# Side-chain swaps in a minibinder for a bleomycin resistance protein

The target is a bleomycin resistance protein from Flavobacteriaceae.

Target sequence: MKITKQFLQVHPVLAVKDVTAAIGFYVHNLGFTLAFADDTKEPRYAGVRRDSVEIHLQWHDASEWQYGIDRPMLRFVIADTEALFNEYKTKGVFHEDTQLRETAWHTKEFAFYDLDRNGLTFYEDL

Starting binder: LEFTDADRKRAVAAGLKVARETIAEDLGDDLKNATIEETVNEEPDLVAGQADVVITKGGKETKLLYLFAVPARENMDDDDDIEVQVLPVPQ

This is the structural model for those sequences.
Amino acid sequence: MKITKQFLQVHPVLAVKDVTAAIGFYVHNLGFTLAFADDTKEPRYAGVRRDSVEIHLQWHDASEWQYGIDRPMLRFVIADTEALFNEYKTKGVFHEDTQLRETAWHTKEFAFYDLDRNGLTFYEDL
Amino acid sequence: LEFTDADRKRAVAAGLKVARETIAEDLGDDLKNATIEETVNEEPDLVAGQADVVITKGGKETKLLYLFAVPARENMDDDDDIEVQVLPVPQ
């Protein structure tokens, strides 16, 4: 069998203070589903997915947070950002500056943060 | 690895069964005051879902959320061997 693609997916790993709470946020508030957890009582590593996107959630101890953990800004490519914006605005996840806007580089996008201040941008090329 | 059609159906049944059993064990007598609404998401390599539990007692509602996941595995012939993860999460 000939393999026509080598890169199939990438799974960003996000630092979180509480994996169970983070799973709840992504599933309940953002419409993801649980893919796996390393433990069903006190998980320290889990995966959540929505459509073709999967992200992983990794526990970081309180001492690591004191030294400053780098948190990425994830950029999700979305088929219909207006529809997703309307879905999320009823979920209590927006901060006061969240708005659906057009950018100088010709995207339509909005952004907010998860429970652990990982950045989430959702955008569509215009 | 992807489910066959037969294994996918077994995974759905096992996921719901184990989720319901876990909820029943956790709730005990409160189960009689609970409603459970289940949603299942079937993907080629994963059956996942959730159970939204609402307990009404003394005019007060308590909301719980249980997630479940069943990944595709090679030897899913025996229902007792199907690996099901069930995780309660905060709302």
């Amino acid at each position: 069998m000939k393999i026509t693609k080598q890169f199939l997916q990438v799974h960003p790993v996000l630092a979180v203070k509480d994996v169970t709470a983070a799973i709840g946020f992504y599933v309940h508030n953002l419409g993801f589903t649980l893919a796996f957890a390393d433990d069903t009582k006190e998980p320290r590593y889990a995966g959540v997915r929505r459509d073709s996107v999967e992200i992983h959630l990794q526990w970081h101890d309180a001492s690591e947070w004191q030294y400053g953990i780098d948190r990425p800004m994830l950029r999700f490519v979305i088929a219909d950002t207006e529809a997703l914006f309307n879905e999320y605005k009823t979920k209590g996840v927006f901060h006061e500056d969240t708005q659906l806007r057009e950018t100088a580089w010709h995207t339509k996008e909005f952004a907010f943060y998860d429970l652990d201040r990982n950045g989430l941008t959702f955008y569509e090329d215009l | 690895l992807e489910f066959t059609d037969a294994d996918r159906k077994r995974a759905v049944a096992a996921g719901l069964k184990v989720a319901r059993e876990t909820i029943a064990e956790d709730l005990g007598d409160d189960l009689k005051n609970a409603t459970i609404e289940e949603t299942v998401n079937e993907e080629p390599d994963l059956v996942a879902g959730q159970a939204d539990v609402v307990i009404t007692k003394g005019g007060k509602e308590t909301k719980l959320l249980y997630l479940f996941a069943v990944p595709a595995r090679e030897n899913m012939d025996d229902d007792d061997d199907i690996e099901v993860q069930v995780l309660p999460v905060p709302q």

Nothing here is measured: every structure and every effect on binding comes from computational prediction.

## The binder's strands and the target surface beneath them

Binder P90, on strand 4, rests against target T20 and A21. Is predicted binding stronger or weaker with P90→Y?

Weaker. Tyrosine finds no lasting contact, and binder V89 slips off target I23. The compact proline probably suits this spot better than a large aromatic ring.

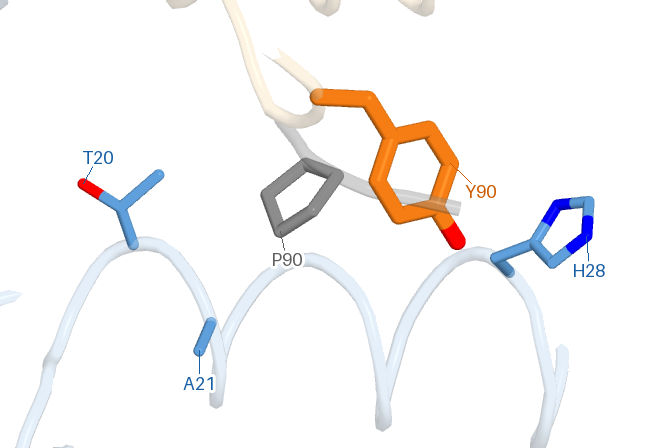
P90→Y near target T20, A21 and H28, with the old side chain gray, the new one orange and target residues blue. In every panel, a dashed line is a polar contact in that particular model; some don't hold up in repeat predictions, and the text doesn't count them.

Binder L46, on strand 2, lies against target A35 and R49. Would L46→F change predicted binding relative to the parent sequence, the best design so far?

Yes, it weakens. Phenylalanine keeps both partners, but binder E43 loses its salt bridge to target R49, and binder V89 leaves target I23. The ring may crowd the arginine.

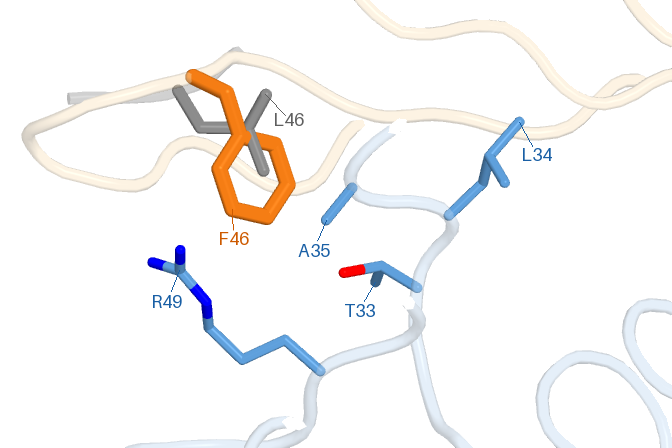
L46→F beside target T33, L34, A35 and R49.

On strand 3, binder L67 touches target V27 and L34, and A69 also meets L34. Binder V89, on strand 4, covers target T20, I23 and G24. Is L67→I/A69→T/V89→R tolerated without loss of predicted affinity?

No, the loss is large, and the binder cannot be placed reliably. A charge on this mostly nonpolar patch is a plausible cause, but the swaps cannot be separated.

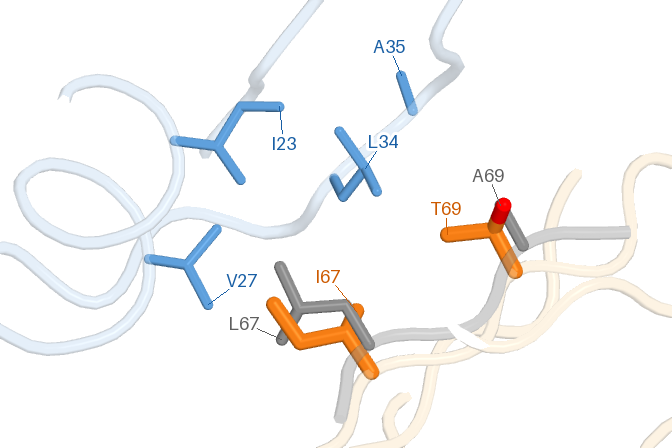
L67→I and A69→T with target I23, V27, L34 and A35.

Binder L46 sits against target A35 and R49. Would the prediction prefer L46→Q over the parent sequence?

No, neither comes out ahead, so leucine stays. Glutamine hydrogen-bonds to the backbone of target L34, perhaps making up for the lost packing. Binder A48 gains contact with target T33, while binder Q85 loses target T40.

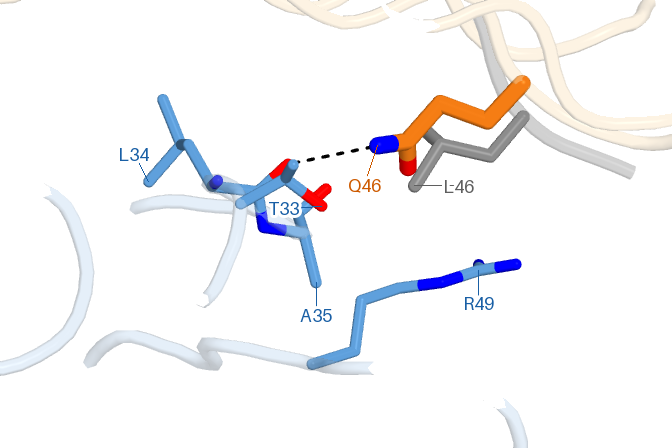
L46→Q beside target T33, L34, A35 and R49.

Binder D52, on strand 2, has no stable partner. On strand 4, L87 nestles among target I23, T40 and P43, and V89 meets target T20, I23 and G24. Does D52→S/L87→F/V89→I bring stronger predicted binding?

No, it weakens sharply, leaving no trustworthy model of the complex. Enlarging two nearby side chains may overfill the interface, though no single swap can be blamed.

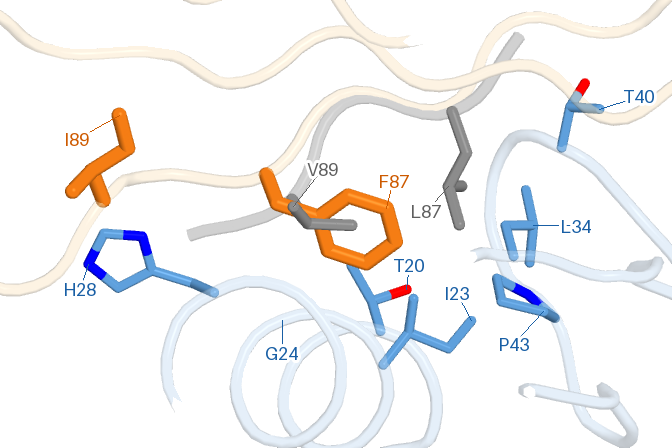
L87→F and V89→I, overlaid on the parent sequence's pose, with target T20, I23, G24, H28, L34, T40 and P43.

## Around target T33 and R49

Binder A48, on strand 2, only grazes target T33 and L34. Which word fits the predicted binding of A48→S, stronger or weaker?

Stronger, and the swap joins the parent sequence. Serine sits against target T33 and hydrogen-bonds to it. Its hydroxyl apparently reaches a polar partner while adding little bulk.

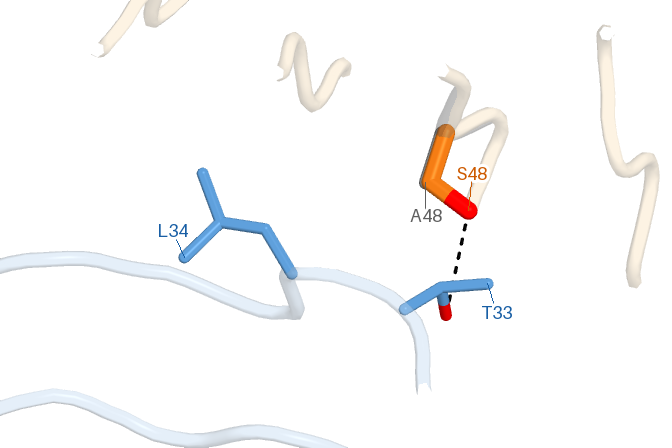
A48→S next to target T33 and L34.

Binder E43, on strand 1, forms a salt bridge with target R49. Is E43→Q expected to bind any differently?

Yes, more strongly, and it is carried forward. Glutamine hydrogen-bonds to target R49 and to the backbone of target D51. A neutral amide can both donate and accept hydrogen bonds, which may suit a site flanked by opposite charges.

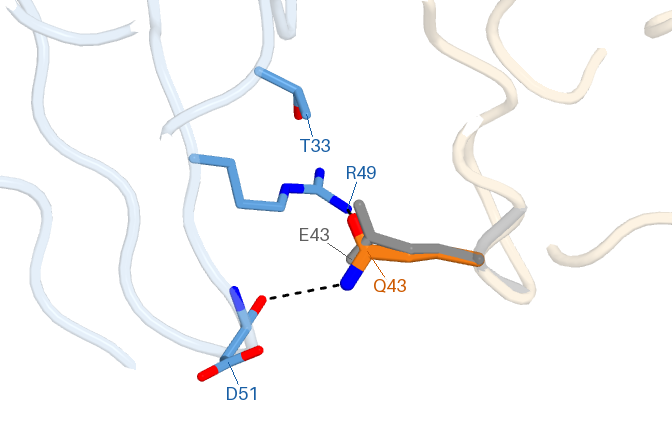
E43→Q with target T33, R49 and D51.

## Strand 4 and positions across the binder

Binder V89 lies along the target helix at T20, I23 and G24. Is V89→A tolerated without a predicted loss?

No, modelled affinity falls. Alanine only brushes target T20 and G24, while binder L87 loses target I23 and binder Q85 loses target T40. The smaller side chain seems to loosen this whole edge.

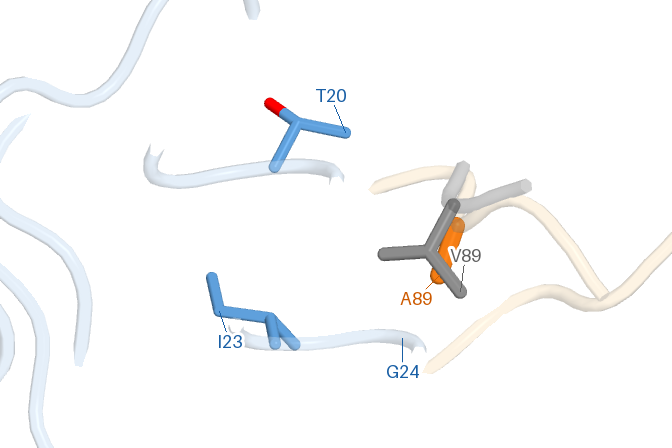
V89→A facing target T20, I23 and G24.

Binder D45, in a loop, pairs with the charge of target R49. Binder L67 touches target V27 and L34, and binder L87 touches target I23, T40 and P43. Would D45→E/L67→I/L87→N be preferred for engaging the target?

No, the parent sequence is predicted to bind far better, and the variant's placement is uncertain. A polar asparagine in a largely nonpolar site could be costly, but either other swap may contribute.

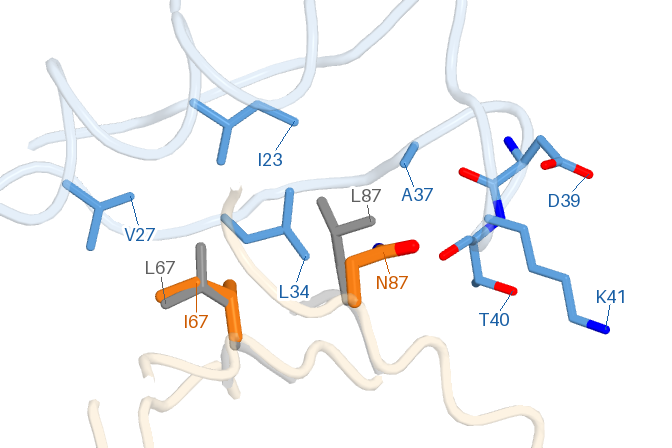
L87→N and L67→I, overlaid on the parent sequence's pose, with target I23, V27, L34, A37, D39, T40 and K41.

Binder V12, in helix 1, has no regular contact with the target. Does V12→A strengthen computed binding?

No, it weakens. Alanine makes no contact either, yet binder V89 loses target I23 and G24, and binder P90 loses target T20, while binder A69 gains target A35. Any effect is presumably indirect, through the binder's fold.

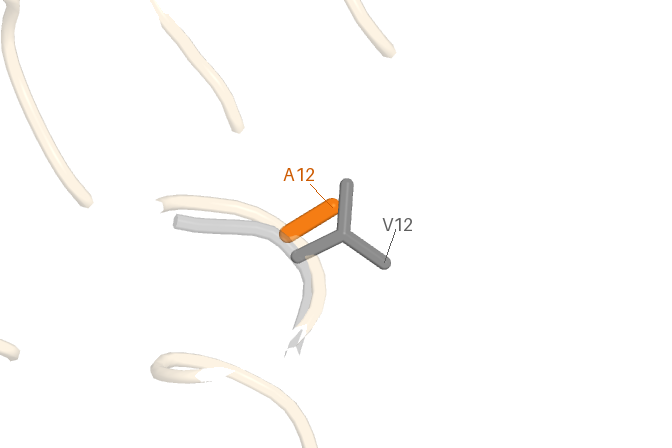
V12→A, with no target residue near enough to draw.

## The polar edges

Binder Q43 hydrogen-bonds to target R49 and the backbone of target D51. Is the prediction for Q43→K stronger or weaker binding?

Much weaker. Lysine hardly reaches either residue, and the hydrogen bonds disappear. Its positive charge is probably repelled by the arginine.

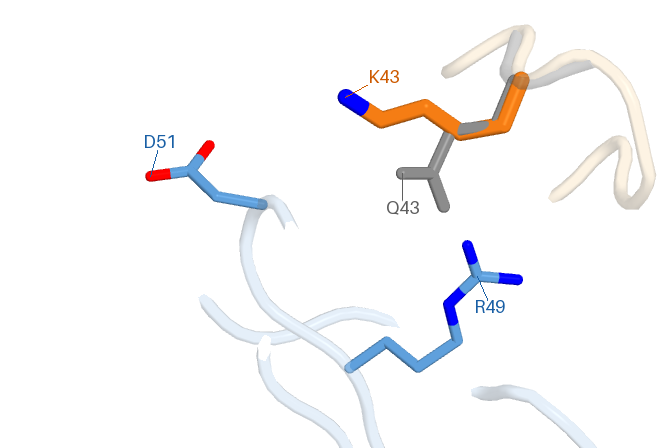
Q43→K near target R49 and D51.

Binder Q91, at the end of the chain, skims target H28. Would Q91→N alter predicted binding?

Yes, it becomes weaker. Asparagine skims the same histidine, so the contacts do not explain the drop.

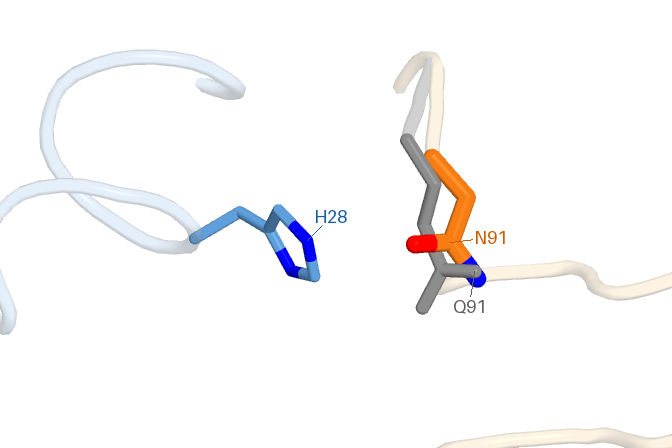
Q91→N near target H28.

Binder L46 meets target A35 and R49, loop residue V86 grazes target T40, and L87 contacts target I23, T40 and P43. Is L46→Q/V86→W/L87→I tolerated in the prediction?

No, computed affinity falls steeply. Binder Q46 hydrogen-bonds to target R49 and the A35 backbone, W86 still only grazes target T40, and I87 shifts to target T20 and I23. Binder V89 loses target I23 and G24, and binder S48 trades its bond with target T33 for one with the L34 backbone. The binder seems to reseat itself, with no one swap clearly responsible.

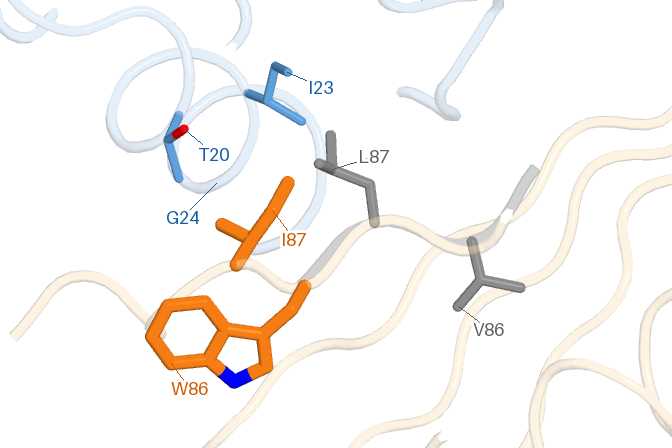
L87→I and V86→W with target T20, I23 and G24, the old binder overlaid on the new pose.

Binder Q91 has only slight contact with target H28. Would the prediction favor Q91→S over the parent sequence?

No, they come out about level, and glutamine stays. Serine touches the histidine just as lightly. Since it is shorter than asparagine, length alone cannot explain the preceding result at this position.

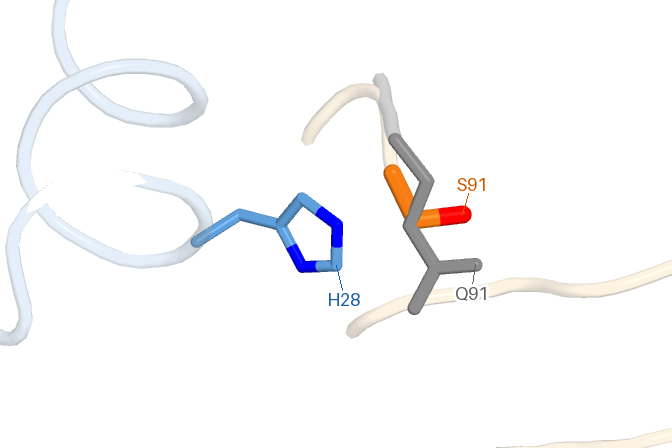
Q91→S near target H28.

## The leucines and their surroundings

Binder L67 rests on target V27 and L34. Does L67→Y bring stronger modelled binding?

No, it weakens greatly. Tyrosine adds target I23 to those partners, and binder L65 reaches target H28. However, binder V89 loses target I23 and G24, and binder Q85 loses target T40. The bulky ring probably pushes strand 4 out of place.

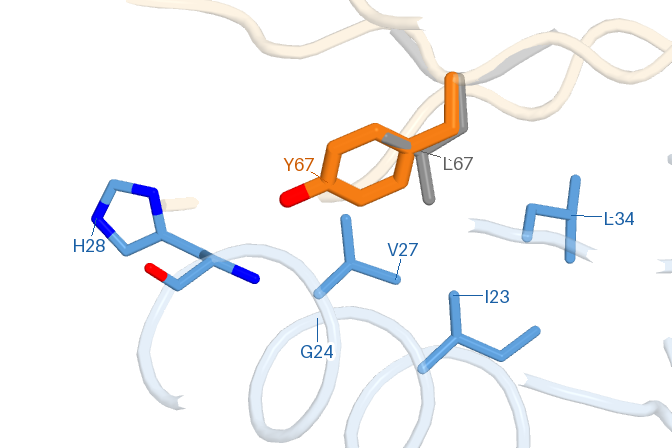
L67→Y among target I23, G24, V27, H28 and L34.

Binder L87 fits among target I23, T40 and P43. Is L87→V predicted to bind more strongly or more weakly?

Neither; it is about equal, and leucine stays. Valine settles against target L34 and T40, although binder Q85, V89 and P90 lose target T40, I23 and T20, respectively. The site appears to accept a smaller hydrophobic group.

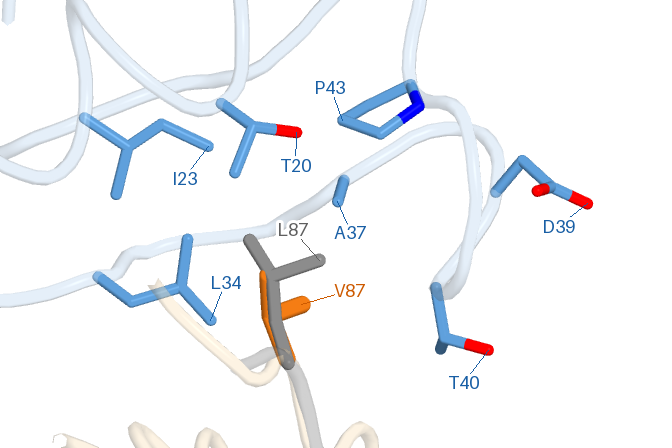
L87→V with target T20, I23, L34, A37, D39, T40 and P43.

Binder L46 still contacts target A35 and R49, now with Q43 and S48 nearby in the binder. Would L46→Q change predicted binding in this setting?

Yes, it weakens. Glutamine touches target A35 and hydrogen-bonds to its backbone, but no longer lies against target R49. The same swap was neutral earlier, so its effect seems to depend on its neighbors.

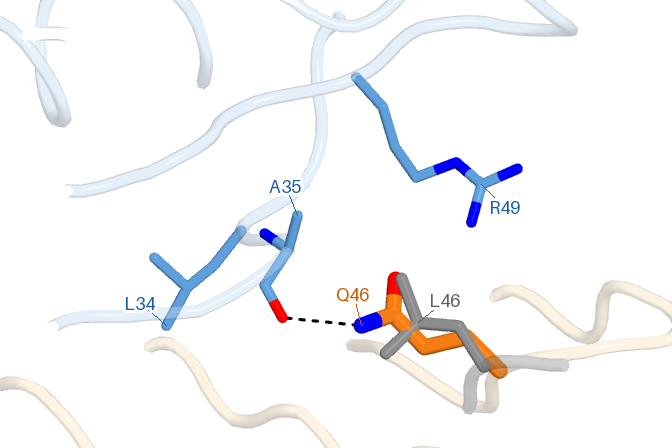
L46→Q beside target L34, A35 and R49.

## The binder's fold and the region near target T40

Binder V12 in helix 1 and V70 on strand 3 have no lasting target contacts, and P88 on strand 4 just brushes target T20 and T40. Is V12→A/V70→I/P88→V tolerated without loss of predicted affinity?

Yes, it even improves, and all three enter the parent sequence. None of the new side chains gains a firm contact. Binder S48 stays against target T33 but moves its hydrogen bond to the target L34 backbone, and binder L65 gains target V27. Binder Q85 loses its bond to the target A37 backbone, and binder V89 leaves target I23.

A subtle adjustment of the fold may be responsible. V12→A alone was unfavorable, so the gain probably needs one or both of the other swaps.

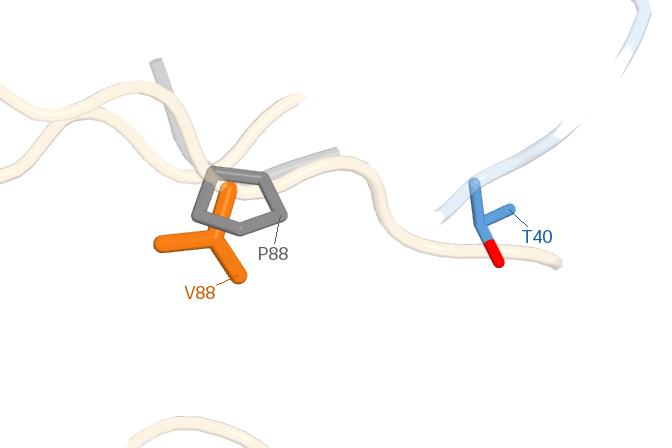
P88→V near target T40.

Binder Q85, in a loop, leans on target T40. Would Q85→E be preferred for engaging the target?

No, neither is predicted to bind better, so glutamine stays. The similarly shaped glutamate keeps the contact, and its charge seems to matter little.

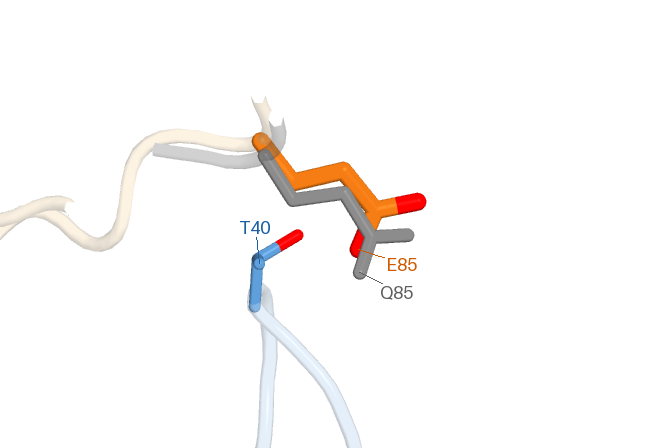
Q85→E beside target T40.

## What the target favors

The best design carries V12→A/E43→Q/A48→S/V70→I/P88→V. It is predicted to bind far better than the starting binder, and its interface is modelled with confidence.

Final binder: LEFTDADRKRAAAAGLKVARETIAEDLGDDLKNATIEETVNEQPDLVSGQADVVITKGGKETKLLYLFAIPARENMDDDDDIEVQVLVVPQ

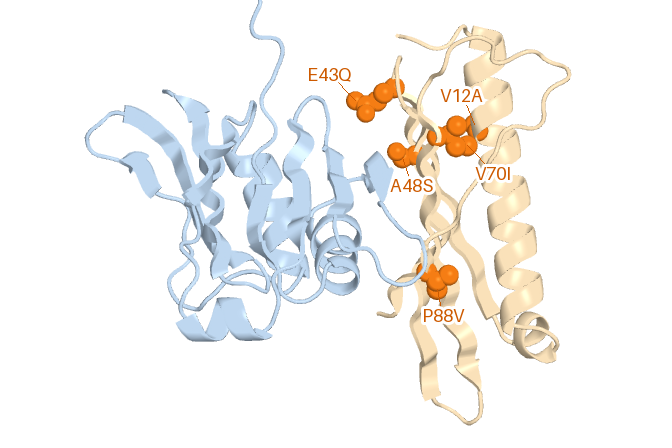
The final complex, with the target pale blue, the binder pale orange and side chains that differ from the start shown as orange spheres.

The predictions favor moderately sized nonpolar side chains across the target's helix and adjoining strand. Binder L65 and L67 cover target V27, L67 and A69 meet target L34, and V89 meets target T20. Binder L87 spans target I23, L34, T40 and P43, though valine serves about as well there.

On the polar side, they favor a small hydroxyl at binder position 48, near target T33 and the L34 backbone, and a neutral amide at 43, bridging target R49 and D51. Leucine suits position 46, against target A35 and R49. Binder D45 keeps its salt bridge to target R49 and binder N41 rests on target T33, though neither is tested alone. Binder positions 85 and 91 allow some variation.

The predictions disfavor the aromatic rings tried at binder positions 46, 67 and 90, lysine at 43, alanine at 89 and asparagine at 91. They also count against every combination tried that changes several firm contacts at once.